Mutating a minibinder against a YkgJ family protein

The target was a bacterial YkgJ family cysteine cluster protein, possibly a single domain of it, and the binder was a helical minibinder of 76 residues.

Target sequence: MTVHDISTMKSGSIEQKISRARNLWANHGERLSVLPEVSLLLNRYREELSESRRLMDELGLVALCSTCSSEVDIGGCCGSGIEDWYDEILLLLNLMLDVDIPERRFDRRVCLFLGPEGCRIWARYHFCVNYLCPGIIASLEPRDLALLRAQSGKELFLCWELENRLKQELV

Starting binder sequence: NEEEEEEELIEELLEKIRRMMEFLERNGFSDLLSSIEKIYENLSSMSLAQAIKYVENGETLDNFFERIEEYVEEKQ

This is the structural model for those sequences.
């Protein structure tokens, strides 16, 4: 796979992107996972993903976030078509985190990755991480909202660093 | 009206993203642009309803961009 082929692979259906991510994982996953800089970033990213979940739990928002994510017409972020914003590198990152990528929808009206208990993938696209529904925003004290947004920024930054490093290693 | 006001807020956010891309290019980090370009492209292609939800949650983007700026400064 050449640089030109990688650029071309960023387009296409979500099924094609998942297939390309699985091929990247099969062909490069072991090598990538043992590179010291990638391993370090993966461990840091796991820590920040866990901290993001812990903060949501502490603030009592896990159930509310799950419910809000599925409300397509009222304010949820998880409408049908959101999966098209994912590329093969972000999908590969999920495989590297030992998270399977769903290939069948639970509901045709919502994102491919949404399950009955919320999103089924761990490394999520920027919009998905950034979004808090109005009910969550209204329920939080300003200080708690600021803490949550700062933690989301950390998660996004490590995802960005890791994505860029993976792209460099696959050139 | 409300739609015009919302469209202006979306355009302000798109301009913020564009300035981040220019910042990365100007500082020699063109190879780090692709995920930021993707944010721009996706926001530009969203329905108005989705885009305004994103704009209303823009503080997370500010935090993320601030960390990128610190990263670039550390590499200088």
């Amino acid at each position: 796979m050449t640089v030109h082929d990688i650029s071309t692979m960023k387009s296409g259906s979500i099924e094609q992107k998942i297939s390309r991510a699985r091929n990247l994982w099969a062909n490069h996953g072991e090598r990538l996972s043992v590179l010291p800089e990638v391993s370090l970033l993966l461990n840091r990213y796991r820590e920040e993903l866990s901290e993001s979940r812990r903060l949501m739990d502490e603030l009592g928002l896990v159930a509310l976030c799950s419910t809000c994510s599925s409300e397509v017409d009222i304010g949820g972020c998880c409408g049908s078509g959101i999966e098209d914003w994912y590329d093969e590198i972000l999908l590969l990152l999920n495989l590297m985190l030992d998270v399977d990528i769903p290939e069948r929808r639970f509901d045709r009206r919502v994102c491919l990755f949404l399950g009955p208990e919320g999103c089924r993938i761990w490394a999520r696209y920027h919009f998905c991480v950034n979004y808090l529904c109005p009910g969550i925003i209204a329920s939080l004290e300003p200080r708690d909202l600021a803490l949550l947004r700062a933690q989301s920024g950390k998660e996004l930054f490590l995802c960005w660093e890791l994505e860029n490093r993976l792209k460099q290693e696959l050139v | 009206n409300e739609e015009e006001e919302e469209e202006e807020l979306i355009e302000e956010l798109l301009e913020k993203i564009r300035r981040m891309m220019e910042f990365l290019e100007r500082n020699g980090f063109s190879d780090l642009l692709s995920s930021i370009e993707k944010i721009y492209e996706n926001l530009s292609s969203m329905s108005l309803a989705q885009a305004i939800k994103y704009v209303e949650n823009g503080e997370t983007l500010d935090n993320f961009f601030e960390r990128i700026e610190e990263y670039v400064e550390e590499k200088q």

The site was largely helical and rich in aromatic residues. On the target, W85, Y125 and H126 faced the binder's second helix, while F157 and W160 faced its fourth, with polar residues such as N130 and R149 nearby. Each step tested one mutation in the current lead, the best design so far. All structures and outcomes here were computed predictions, and none was measured in a laboratory.

Engineered into the starting design, N to A at position 42 loosened predicted binding. The asparagine, in the binder's second helix, had rested against the target's W85 and Y125 and formed a hydrogen bond with Y125. Alanine kept only the W85 contact. A methyl group has little reach and cannot form hydrogen bonds, which probably explained the loss.

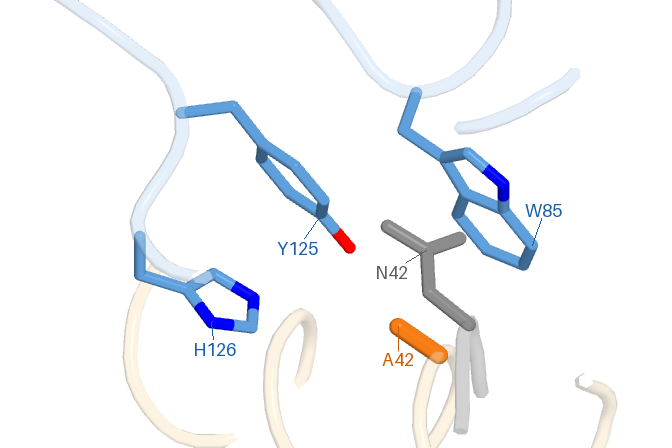
N to A at position 42 near the target's W85, Y125 and H126, with the old side chain gray, the new one orange and target residues blue. These views use one predicted model apiece and draw its polar contacts as dashes; only those that persist from model to model count as bonds in the text.

The variant with S to Y at position 35 showed poorer predicted binding. In the same helix, serine's hydrogen bond to the target's W160 gave way to packing by the tyrosine. The binder's F64 also lost touch with W160, and its S34 lost a hydrogen bond to the target's K167. Despite small gains elsewhere, the large ring seemed to displace its neighbors.

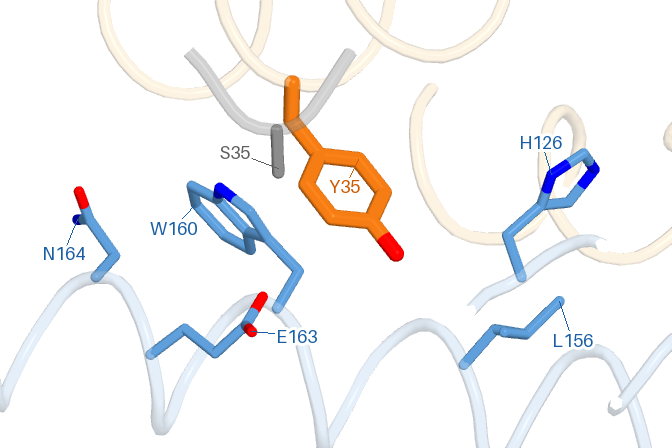
S to Y at position 35, with the target's H126, L156, W160, E163 and N164.

Applied to the starting design, N to Y at position 42 strongly disfavored binding in the prediction. Tyrosine still lay against the target's W85 and Y125 but, like alanine, made no hydrogen bond to Y125. Both results suggested that this bond mattered, and the bulkier ring may also have fitted badly.

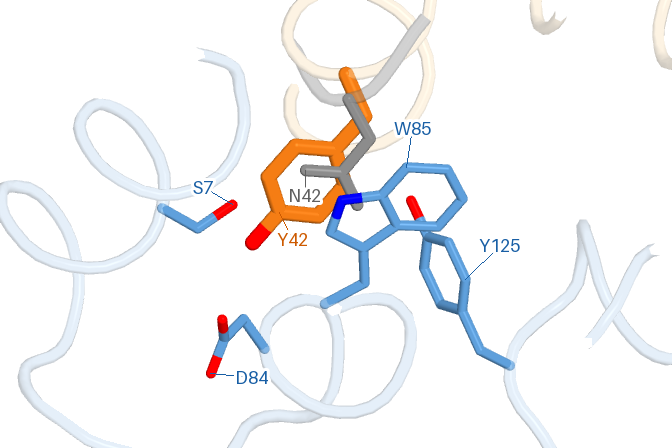
N to Y at position 42, with the target's S7, D84, W85 and Y125.

When placed in the starting design, N to E at position 63 left predicted binding about where it was. This fourth-helix residue kept its contact with the target's A150 and traded G153 for R149. No salt bridge formed with that arginine, and a few neighboring contacts slipped away. The mutation was not kept.

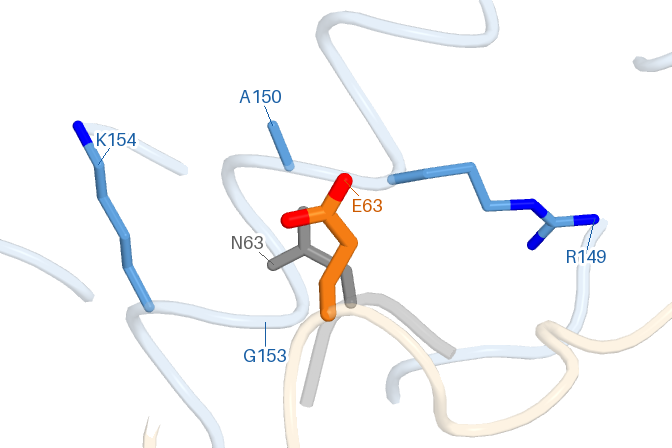
N to E at position 63, with the target's R149, A150, G153 and K154.

The L to K mutation at position 32 tightened predicted binding. Leucine, in the loop before the binder's second helix, had lain against the target's W160 and N164. Lysine kept both contacts, as its long hydrocarbon stem allows, and its backbone gained a hydrogen bond to W160 while the binder's S35 lost one. The loop may have settled more favorably, though this exchange did not fully explain the gain. The K32 design became the current lead.

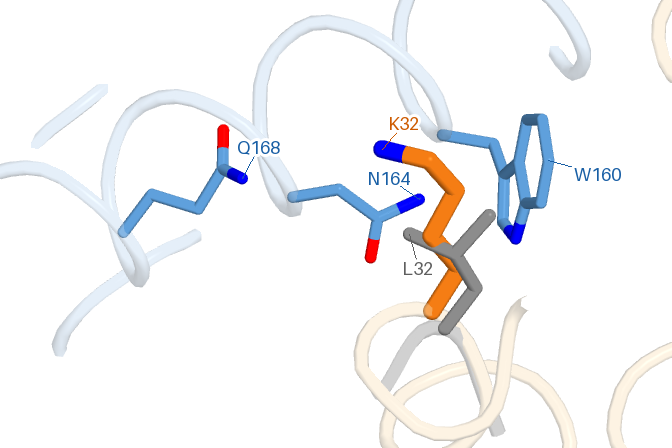
L to K at position 32, with the target's W160, N164 and Q168.

The variant with F to A at position 64 was predicted to bind more weakly than the current lead. From the fourth helix, phenylalanine had reached the target's H126, L156, F157 and W160. Alanine touched only G153. Although the binder's T60 picked up L156, removing the ring probably left this hydrophobic patch poorly filled.

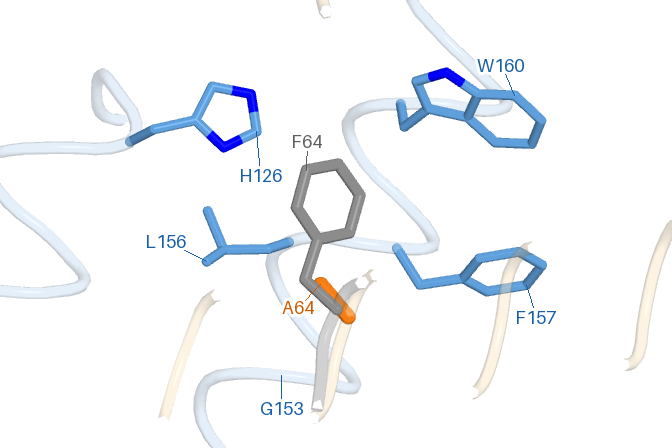
F to A at position 64, with the target's H126, G153, L156, F157 and W160.

Applied to the current lead, K to E at position 38 was roughly neutral for predicted binding. This second-helix lysine had formed a salt bridge with the target's D87 and both packing contacts and hydrogen bonds with W85 and Y125. Glutamate lost these and put a negative charge near D87. The contacts did not explain why this cost so little, a reminder that a visible salt bridge need not be essential. The lead retained lysine.

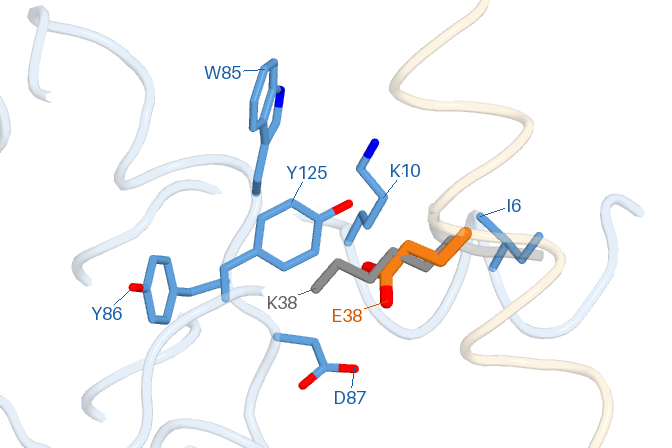
K to E at position 38, with the target's I6, K10, W85, Y86, D87 and Y125.

Placing F to E at position 64 in the current lead shifted predicted binding unfavorably. Glutamate formed a hydrogen bond with the target's H126 and still touched L156, but it gave up F157 and W160. The new bond apparently could not repay the lost hydrophobic packing and the cost of putting a charge in nonpolar surroundings.

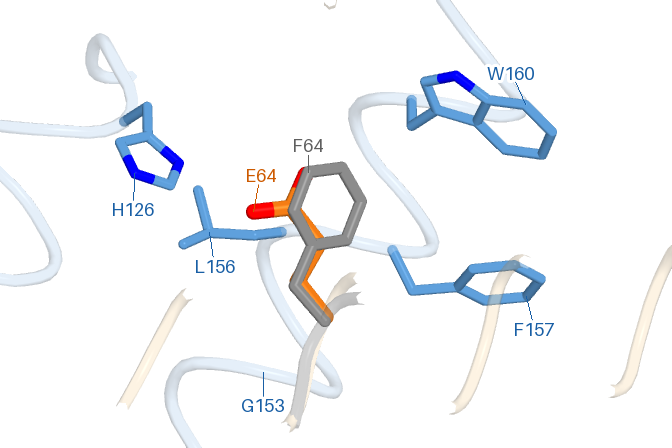
F to E at position 64, with the target's H126, G153, L156, F157 and W160.

Engineered into the current lead, E to Y at position 41 strengthened predicted binding. The glutamate, in the second helix, had made no lasting contact with the target, and tyrosine merely grazed the target's K10. So faint a contact left the improvement largely unexplained. The design carrying both K32 and Y41 became the current lead.

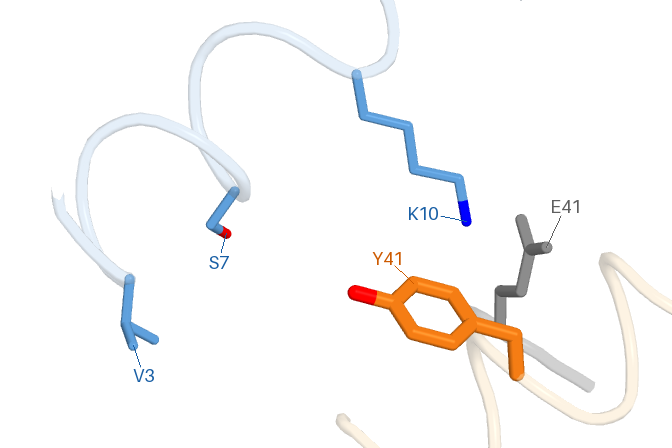
E to Y at position 41, with the target's V3, S7 and K10.

The variant with I to V at position 39 showed poorer computed binding. Both side chains met the target's H126 from the second helix, while elsewhere the binder's Y54 lost contact with the target's N130 and its E37 gained one with M9. Valine is one carbon smaller and may have filled the space less snugly.

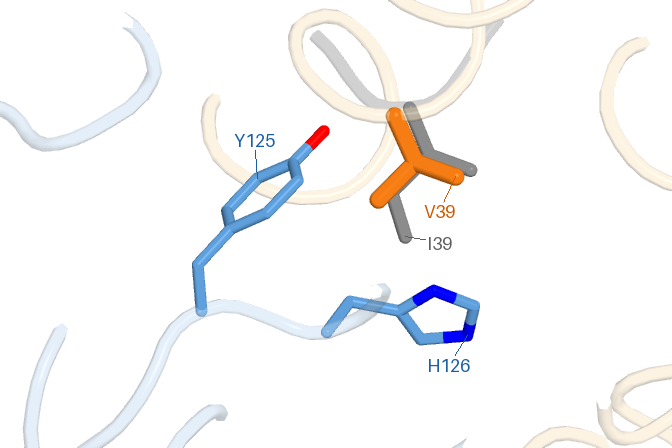
I to V at position 39, with the target's Y125 and H126.

Applied to the current lead, I to Y at position 68 was predicted to disfavor binding severely. Isoleucine, in the fourth helix, had nestled against the target's F157 and W160. The tyrosine variant could not be placed reliably on the target, so its contacts were unknown. The ring may simply have been too large for the space.

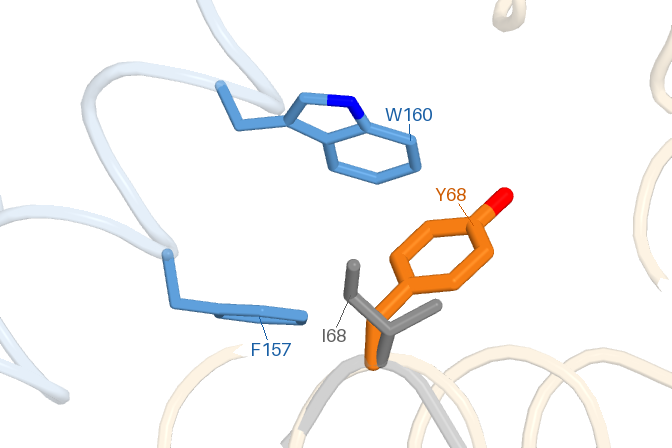
I to Y at position 68, with the target's F157 and W160.

In the current lead, F to L at position 64 left predicted binding essentially unchanged. Leucine held on to the target's L156 and F157, though not H126 or W160. Set beside alanine and glutamate, which both lost F157, this suggested that hydrophobic bulk mattered more here than aromaticity. The lead kept phenylalanine.

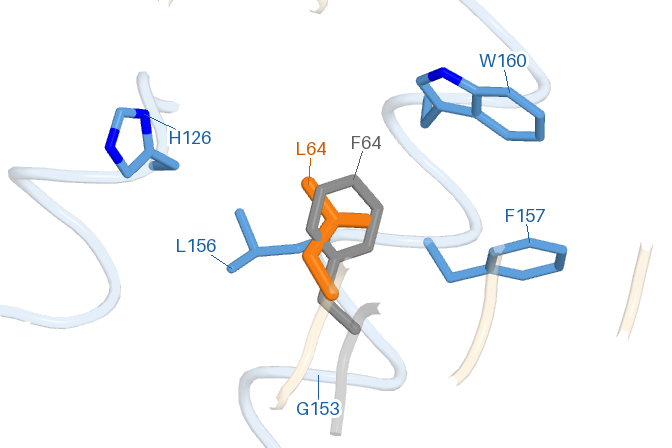
F to L at position 64, with the target's H126, G153, L156, F157 and W160.

The Y to K mutation at position 71 loosened predicted binding. Tyrosine, farther along the fourth helix, had covered the target's F157 and W160. Lysine kept F157 and formed a salt bridge with E161 but lost W160. An ion pair that must compete with water was probably a poor trade for a broad ring against the tryptophan.

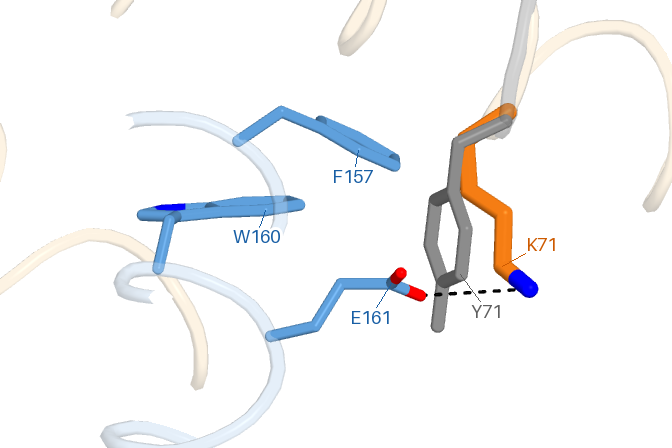
Y to K at position 71, with the target's F157, W160 and E161.

The variant with Y to P at position 41 showed far poorer predicted binding. The faint contact with the target's K10 disappeared, and the binder's K38 lost its hydrogen bond to the backbone of the target's W85 and its packing against Y125, pairing with E163. Glutamate at position 41 had also lacked steady contacts, so the likelier cause was that proline, which has no backbone NH, distorted the second helix.

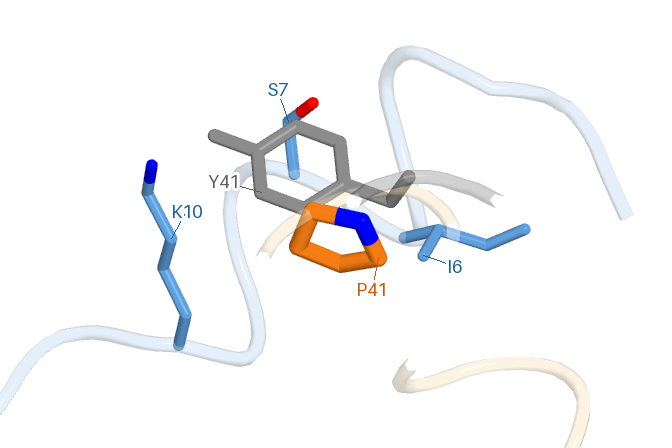
Y to P at position 41, with the target's I6, S7 and K10.

Applied to the current lead, I to L at position 68 disfavored predicted binding. Leucine touched the same target residues, F157 and W160, so the contacts alone did not account for the decline. The two side chains have the same size but branch differently. Together with the tyrosine result, this hinted at a space that was selective for shape.

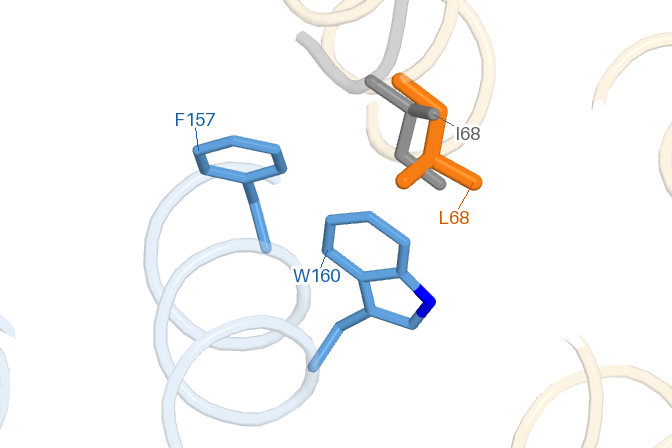
I to L at position 68, with the target's F157 and W160.

The best design overall carried L to K at position 32 and E to Y at position 41. Its modelled interface was confident, and it was predicted to bind far better than the starting design.

Final binder sequence: NEEEEEEELIEELLEKIRRMMEFLERNGFSDKLSSIEKIYYNLSSMSLAQAIKYVENGETLDNFFERIEEYVEEKQ

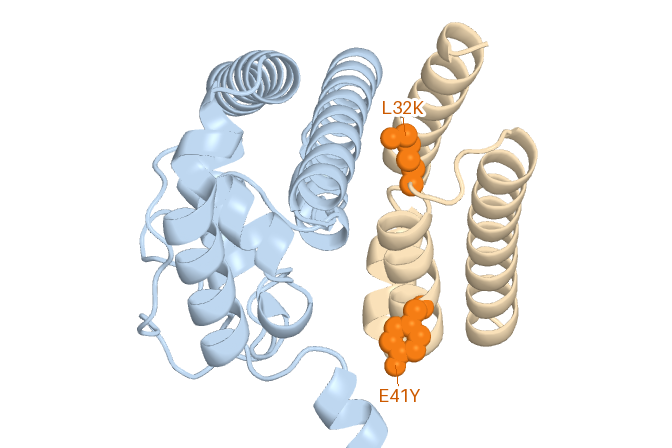
The whole final complex, with the target pale blue, the binder pale orange and the side chains that differ from the start as orange spheres.

The predictions favored a binder that covered the target's hydrophobic patch around L156, F157 and W160. That called for phenylalanine or leucine at binder position 64, isoleucine at 68 and tyrosine at 71. Along the second helix, they favored a small serine at 35, isoleucine at 39 against the target's H126, and asparagine at 42 for its hydrogen bond to the target's Y125. Lysine at 32 and tyrosine at 41 were also preferred, for less certain reasons, while positions 38 and 63 tolerated glutamate. The binder's Y54, N57, E59 and T60 met the target around N130 and R149, but their importance went untested.

The changes to avoid, according to the predictions, were tyrosine at binder positions 35, 42 or 68, smaller side chains at 39 or 42, alanine at 64, a charge in place of the rings at 64 or 71, and proline at 41 within the helix. Even leucine for isoleucine at 68 carried a predicted cost.